Engineer: The target is a polyketide cyclase from Alistipes.

Target sequence: MQKYISKQQQILRPAEQIYAVISRFDNLTPAVADKVEEWQATEDTCSFKAKGFTVKLRMEEREAPRHVKIVADGGGVPMDFAFWIQLHKVSDTDTRMRLVLHIELT

Starting nanobody, with each chain numbered sequentially: QVQLVESGGGVVQAGGSLRLSCAASGSNLEDYIVAWYRQAPGNVRRLVAAIIVAGNQTNYEDSVRGRFTISRDNAENTVSLQMNSLKPEDTAIYYCNVSDPASILLGRDESWGQGTQVTVSS

Here is the predicted structure of the unmutated complex.
Amino acid sequence: MQKYISKQQQILRPAEQIYAVISRFDNLTPAVADKVEEWQATEDTCSFKAKGFTVKLRMEEREAPRHVKIVADGGGVPMDFAFWIQLHKVSDTDTRMRLVLHIELT
Amino acid sequence: QVQLVESGGGVVQAGGSLRLSCAASGSNLEDYIVAWYRQAPGNVRRLVAAIIVAGNQTNYEDSVRGRFTISRDNAENTVSLQMNSLKPEDTAIYYCNVSDPASILLGRDESWGQGTQVTVSS
């Protein structure tokens, strides 16, 4: 089990606005499209290639406006992914965001 | 950053074989994705083969599938690329690349070797 936790990032927006973006994969294209190949996304699922490996993900949990949990959805890699985007409301216009990634190699 | 040393490049006639090695210091490759890229003159660097070391899962560019084999050597903390049935179009500088599995999602913490020349003559 490998675990990765980002530093908290300050985002000067309401947590609800951030959540509206991150709760749909098709909203994430500007953030990820130049980092991976063959990005395709719906509201609930995505697929892409990284280093030639196909990765498929789905939304498993949504708790507005606090977090989403994203997990592996098949694909051709011997890895299970669990990825959380976590939001902490500091004020109505100040939010902290943290990314947590767990990878289990199989 | 992982420090990488590539070896095994050289000159070989078409139909011949070479074995490239990528040795790491400072980290155990078991925790990483190791890839070989190549860059021919005037072209961009392109993926040749990759291995997710812990799971022994491999991927190959179509033009090398069946001819090249990427593998790990657990005892030596190295990853090798066995190149058989070499063709003139395989001529390039070959680079070892090491990244952690999170780079699939986060795009961070990659290390590159210095490159080793492979030249295949007719």

Analyst: None of these binders has been made or tested; all structures and binding effects are predictions.

Engineer: What do p.Gln57Pro and p.Asn59Asp do in the binder's CDR2?

Analyst: Predicted binding is greatly reduced. In the starting design, Gln57 rests against target Phe53 and Pro78 and hydrogen-bonds to the backbone of target Gly76, while Asn59 meets target Gly52 and Phe53. The variant cannot be placed reliably. Proline cannot donate a hydrogen bond, and aspartate brings charge near an aromatic ring, so either could contribute.

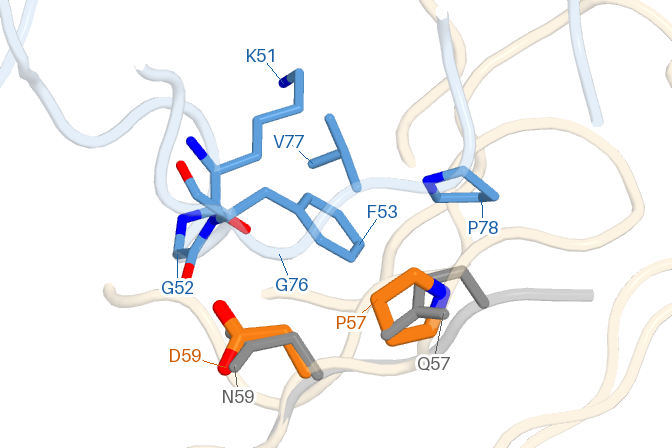
Mutations p.Gln57Pro and p.Asn59Asp are laid onto the earlier pose near target Phe53, Gly76 and Pro78, with old side chains gray, new ones orange and target residues blue. In every panel, a dashed line is a polar contact in that particular model; the text follows the consensus of the predictions, so the two can differ.

Engineer: What about p.Ile104Tyr and p.Leu105Glu in CDR3?

Analyst: The calculation strongly disfavors them. Binder Ile104 sits against target Phe48, Ala50 and Met79, and binder Leu105 against target Phe81 and Leu101. No dependable pose emerges after the change. A bulkier ring and a negative charge plausibly fit this hydrophobic surface poorly.

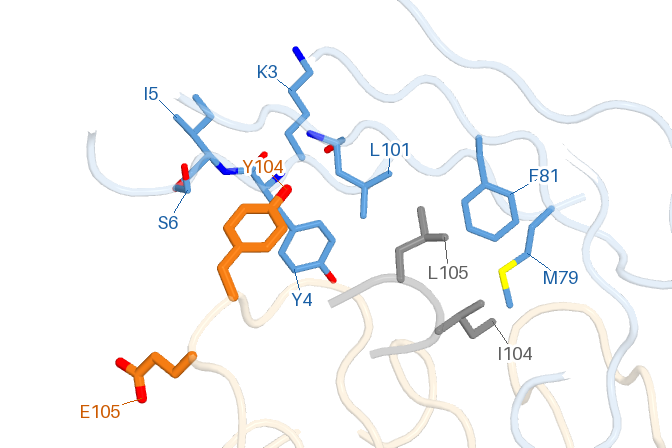
Mutations p.Ile104Tyr and p.Leu105Glu are overlaid on the earlier pose beside target Met79, Phe81 and Leu101.

Engineer: And p.Ser99Asp with p.Leu105Ala, in the same loop?

Analyst: That design ranks lower than the start, and its placement is uncertain. Binder Ser99 only grazes target Lys51. Alanine would lack leucine's reach toward target Phe81 and Leu101, which may explain the loss, though the aspartate could also matter.

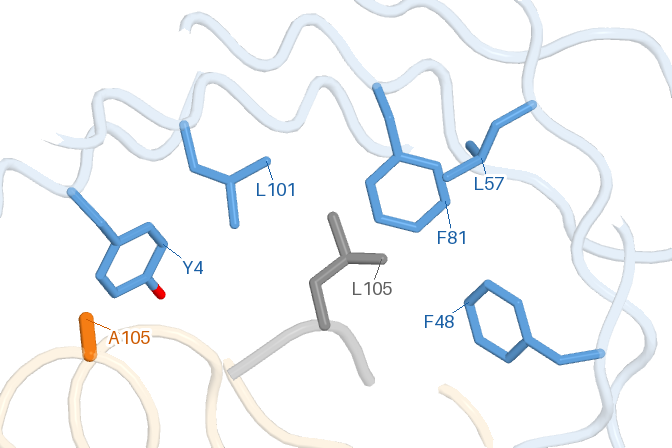
Mutation p.Leu105Ala is superimposed on the earlier pose near target Phe48, Phe81 and Leu101.

Engineer: How do p.Thr58Leu in CDR2 and p.Leu106Ser in CDR3 fare?

Analyst: The modelled interaction gets much weaker. Binder Thr58 hardly reaches target Phe53, whereas Leu106 nestles against target Phe83 and Leu101. A small polar serine probably gives up that hydrophobic packing, but there is no trustworthy pose to confirm it.

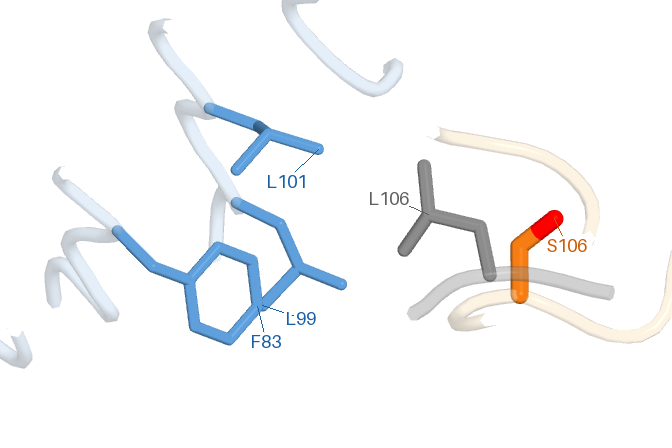
Mutation p.Leu106Ser is laid onto the earlier pose beside target Phe83, Leu99 and Leu101.

Engineer: What happens with p.Ile52His and p.Asn59Thr in CDR2?

Analyst: They are predicted to weaken binding. Binder Ile52 originally contacts target Phe53, Val77 and Pro78, with Asn59 also on that phenylalanine. The variant binds differently in the model, with His52 against target Ala20 and Thr59 just brushing it. This suggests the pair suits the original patch less well.

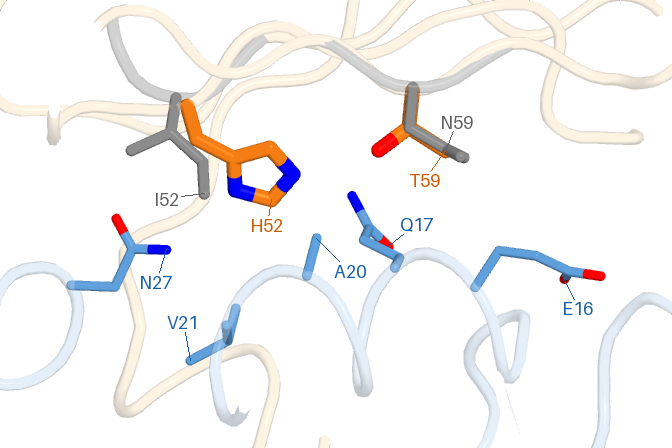
Mutations p.Ile52His and p.Asn59Thr appear near target Gln17 and Ala20, with the old binder laid onto the new pose.

Engineer: What about p.Gln57Arg in CDR2 and p.Arg108Gly in CDR3?

Analyst: Predicted binding is greatly improved, and both mutations enter the running best. Arg57 keeps glutamine's contact with target Pro78, forms a salt bridge with target Asp80, and hydrogen-bonds to the target backbone at Thr106 instead of Gly76. Its long, positively charged side chain seems well suited to an acid beside a nonpolar patch. Binder Arg108 has no lasting contact and Gly108 only skims target Lys51, but that mutation may still contribute. In the framework, Tyr37 now bonds to the backbone of target Lys51, and Leu47 moves onto target Gly52 and Phe53.

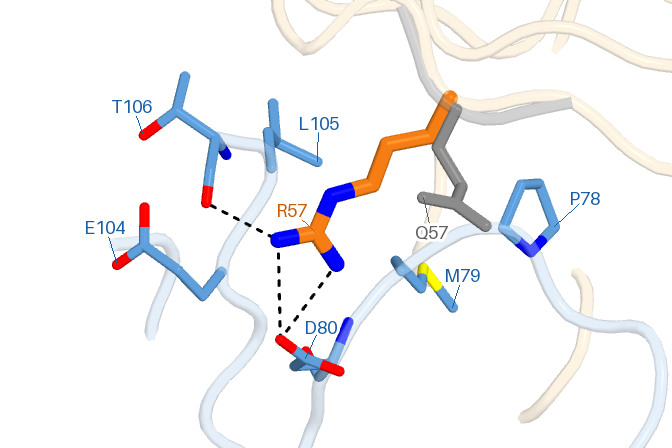
Mutation p.Gln57Arg appears with target Pro78, Asp80 and Thr106, with the old binder laid onto the new pose.

Engineer: From there, what do p.Ile33Glu in CDR1 and p.Ile52Thr in CDR2 do?

Analyst: The design ranks far lower and has no convincing placement. In the running best, Ile33 lightly touches target Phe53, and Ile52 lies against target Pro78, Met79 and Leu105. Charge near this nonpolar surface may be costly, and threonine may lose packing without compensation.

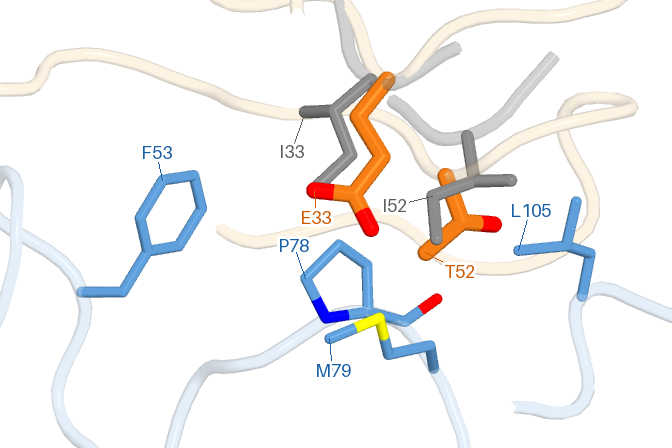
Mutations p.Ile52Thr and p.Ile33Glu are overlaid on the earlier pose near target Phe53, Pro78 and Met79.

Engineer: And p.Gly55Trp with p.Arg57Gln, both in CDR2?

Analyst: They are strongly disfavored by the calculation. Binder Gly55 grazes target Leu105 and Thr106, while Trp55 leans on target Pro78 and Met79 in a shifted pose. Gln57 still touches target Pro78 but loses the salt bridge and backbone hydrogen bond, and the framework contacts revert to their starting arrangement. That supports a role for arginine, although tryptophan's bulk could also hurt.

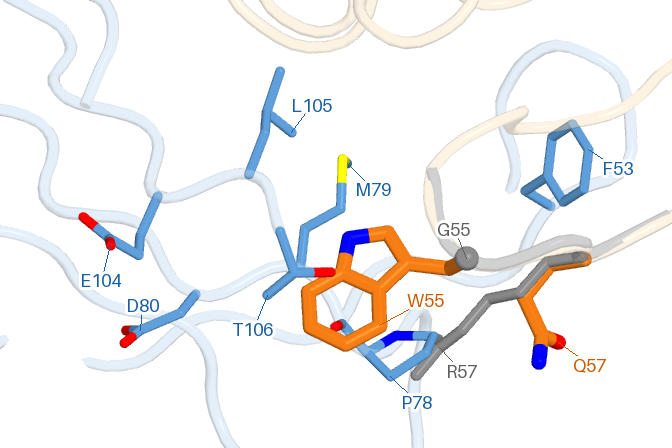
Mutations p.Arg57Gln and p.Gly55Trp appear near target Pro78, Met79 and Asp80, with the old binder laid onto the new pose.

Engineer: How about p.Thr58Asp in CDR2 and p.Leu105Met in CDR3?

Analyst: Predicted binding is reduced. Binder Leu105 contacts target Val55, Phe81 and Leu101, but methionine retains only Phe81. Branched leucine may fill this space better than a flexible, unbranched chain. Binder position 58 stays at the fringe of target Pro78, so contacts say little about the aspartate.

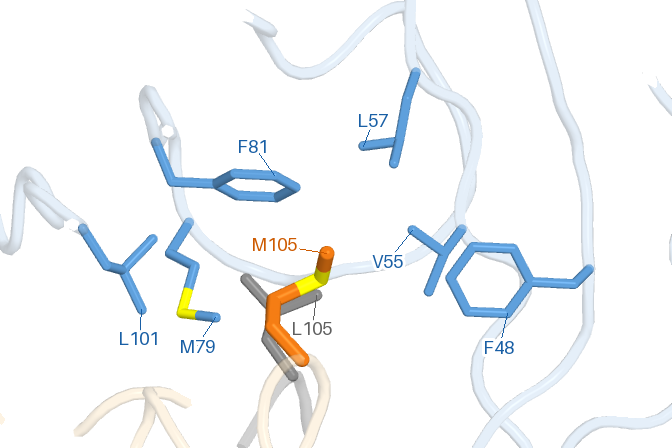
Mutation p.Leu105Met is shown among target Val55, Phe81 and Leu101.

Engineer: What comes of p.Asp31Phe in CDR1 and p.Ile104Tyr in CDR3?

Analyst: The modelled interaction becomes far weaker. Phe31 keeps aspartate's contact with target Leu105 and adds target Gln2. Binder position 104, however, leaves target Phe53 and Val77 for target Val36 and Ala50. The pose shifts, and framework Tyr37 and Leu47 lose their previous holds on target residues 51 to 53. Tyrosine may be too large for isoleucine's place.

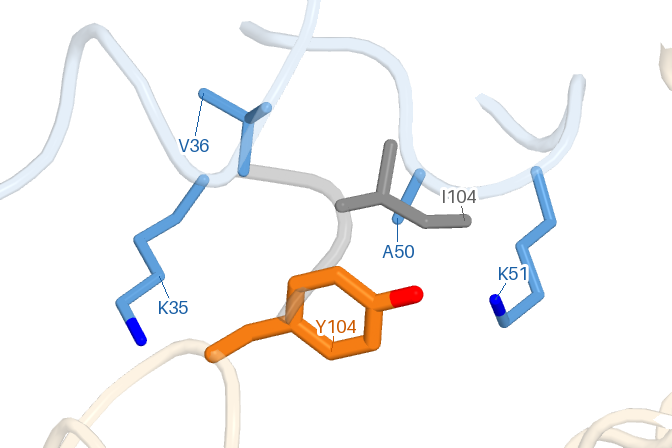
Mutation p.Ile104Tyr appears near target Val36 and Ala50, with the old binder laid onto the new pose.

Engineer: What do p.Ile52Asn in CDR2 and p.Leu106Phe in CDR3 do?

Analyst: The design ranks lower. Binder Asn52 keeps contact with target Pro78 but lets go of target Met79 and Leu105. Binder Phe106 stays on target Leu101 while trading target Tyr4 for Phe83. Binder Asn59 also loses its hydrogen bond to the backbone of target Gly76. Altered packing at either mutated position could be responsible.

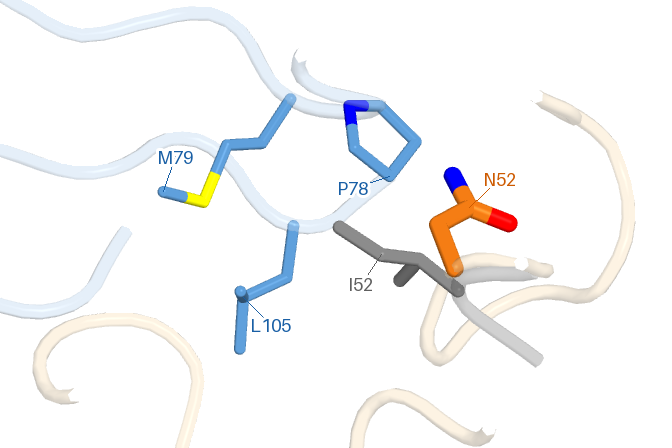
Mutation p.Ile52Asn is shown beside target Pro78, Met79 and Leu105.

Engineer: What about p.Pro101Leu and p.Ala102Ile in CDR3?

Analyst: They are predicted to weaken binding sharply. Binder Pro101 touches target Met79, Ile103 and Leu105; leucine loses the last of these. Ile102 keeps alanine's contact with target Tyr4 and adds target Leu101, but the pose and framework contacts shift. Proline's rigidity may shape the loop, and extra bulk may displace it.

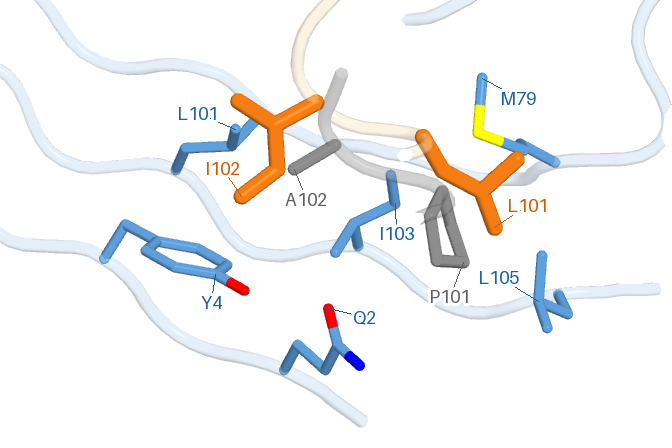
Mutations p.Pro101Leu and p.Ala102Ile are shown with target Tyr4, Met79 and Ile103.

Engineer: And p.Ile52Asn with p.Gly55Ser, both in CDR2?

Analyst: The modelled interaction gets stronger, and both mutations join Arg57 and Gly108 in the running best. Asn52 gives up isoleucine's packing against target Met79 and Leu105, but stays on target Pro78 and hydrogen-bonds to the target backbone at Pro78 and Leu105. Ser55, like glycine, remains at the edge of the interface. Binder Ile33 gains contact with target Pro78, while binder Asn59 loses its bond to target Gly76. The new backbone bonds, absent when Asn52 is paired with Phe106, may explain the gain, though neither mutation is assessed alone.

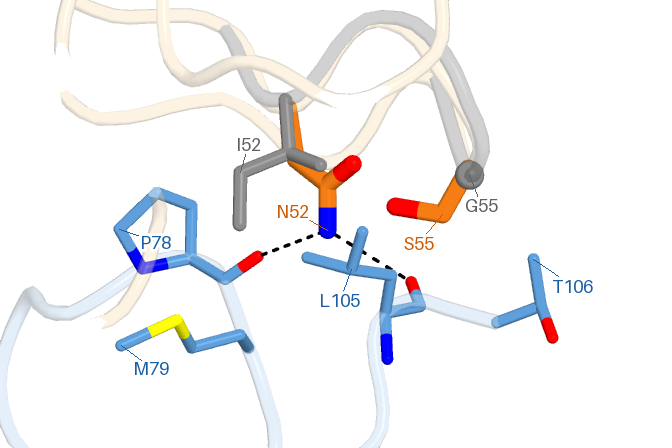
Mutations p.Ile52Asn and p.Gly55Ser are shown near target Pro78, Leu105 and Thr106.

Engineer: How do p.Asp31Asn in CDR1 and p.Ile104Phe in CDR3 fare?

Analyst: Predicted binding is much reduced. Asn31 rests on target Leu105, which aspartate only brushes. Phe104 retains target Phe53 but exchanges target Val77 for Pro78 and Met79. Next door, binder Leu105 loses target Val55, and binder Leu106 loses target Tyr4. As with tyrosine, an aromatic ring here may disturb how the loop sits.

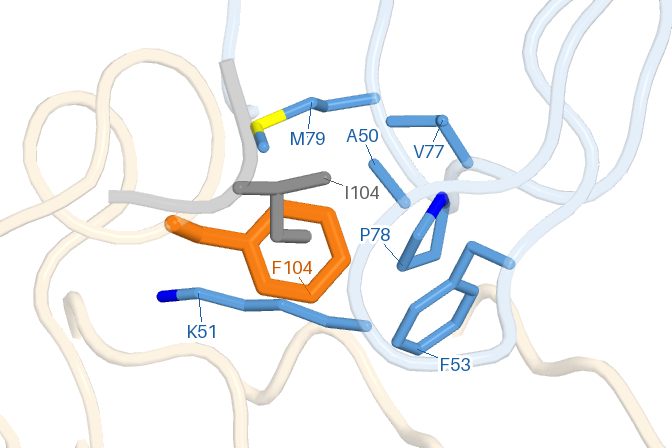
Mutation p.Ile104Phe is shown among target Phe53, Val77, Pro78 and Met79.

Engineer: What about p.Ala54Tyr in CDR2 and p.Glu110Asp in CDR3?

Analyst: The calculation disfavors them. Tyr54 settles against target Thr106, which alanine scarcely reaches, and Asp110 preserves glutamate's salt bridge with target Lys51. The backbone of binder Gly108 gains a bond to that lysine, while binder Ile104 loses target Val77. The shorter acid may tug on the loop, but the contacts offer no clear explanation.

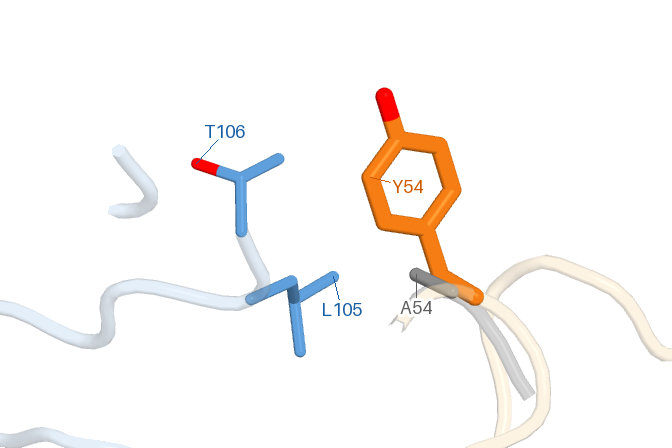
Mutation p.Ala54Tyr is shown beside target Leu105 and Thr106.

Engineer: What happens with p.Asn52Val and p.Arg57Met in CDR2?

Analyst: This design ranks far below the running best. Both new side chains lie against target Phe53 and Pro78, but valine cannot reproduce asparagine's bonds to the target backbone, and methionine cannot form arginine's salt bridge with target Asp80. Hydrophobic contact seems a poor substitute for those polar interactions.

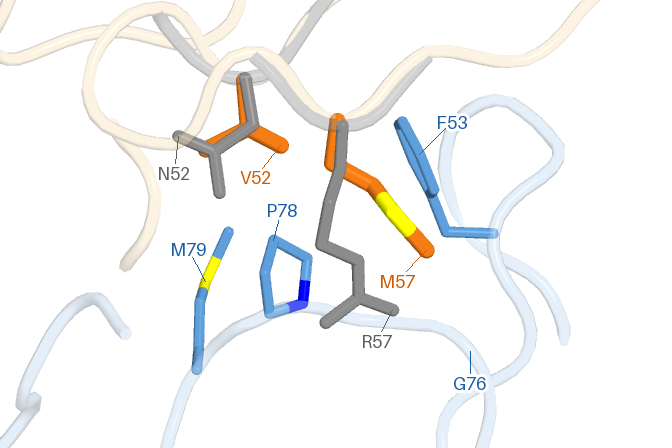
Mutations p.Arg57Met and p.Asn52Val appear near target Phe53 and Pro78, with the old binder laid onto the new pose.

Engineer: And p.Arg57Gln in CDR2 with p.Glu110Pro in CDR3?

Analyst: The pair is predicted to weaken binding greatly, and no reliable pose is found. In the running best, Arg57 pairs with target Asp80 and Glu110 with target Lys51. Neutral replacements can sustain neither salt bridge, which probably matters, and proline may also distort CDR3.

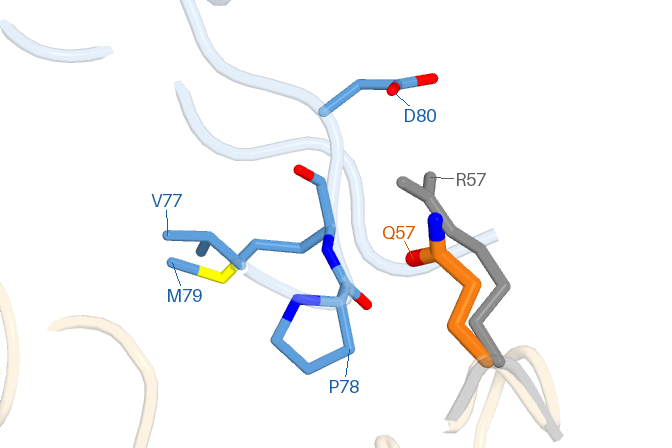
Mutation p.Arg57Gln is laid onto the earlier pose near target Pro78, Met79 and Asp80.

Engineer: What do p.Pro101Leu and p.Leu106Phe do in CDR3?

Analyst: Predicted binding is reduced. Binder Leu101 gains target Phe81 and Leu101 but loses proline's contact with target Leu105. Binder position 106 leaves target Tyr4 and Leu101 for Phe83. Elsewhere, binder Asn52 loses its bond to target Leu105, and binder Ala102 comes away from target Tyr4. The larger side chains seem to gain contacts at the expense of existing ones.

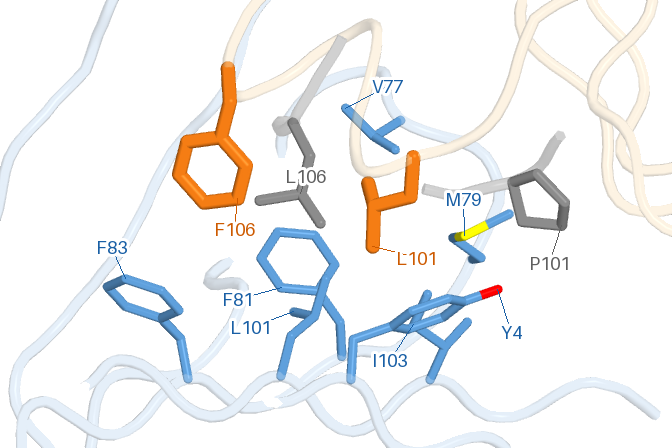
Mutations p.Pro101Leu and p.Leu106Phe are shown with target Tyr4, Phe81, Phe83 and Leu101.

Engineer: Which design is best overall?

Analyst: The one carrying p.Ile52Asn, p.Gly55Ser, p.Gln57Arg and p.Arg108Gly. It ranks far higher than the start, and its interface is predicted with confidence.

Final sequence: QVQLVESGGGVVQAGGSLRLSCAASGSNLEDYIVAWYRQAPGNVRRLVAAINVASNRTNYEDSVRGRFTISRDNAENTVSLQMNSLKPEDTAIYYCNVSDPASILLGGDESWGQGTQVTVSS

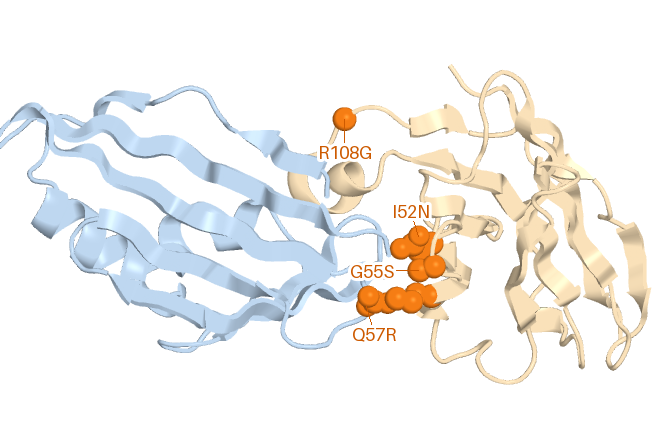
The whole final complex shows the target in pale blue and the binder in pale orange, with side chains that differ from the start as orange spheres.

Engineer: What does this target want from a binder?

Analyst: The predictions favor a hydrophobic CDR3 supported by well-placed polar contacts. Binder Ile104, Leu105 and Leu106 supply branched aliphatic side chains to the surface around target Phe53, Val55, Val77, Phe81 and Leu101. Compact binder Pro101 and Ala102 meet target Ile103 and Tyr4, respectively.

The favored polar contacts come from binder Arg57, which pairs with target Asp80, binder Glu110, which pairs with target Lys51, and binder Asn52, which bonds to the target backbone in the design carrying Ser55. Framework Tyr37 and Leu47 hold target residues 51 to 53.

The predictions disfavor designs that remove those salt bridges, put aromatic rings at binder positions 104 or 106, enlarge binder Pro101, or replace the CDR3 leucines with small, charged or unbranched residues. Because the mutations come in pairs, each preference for a single position remains an inference.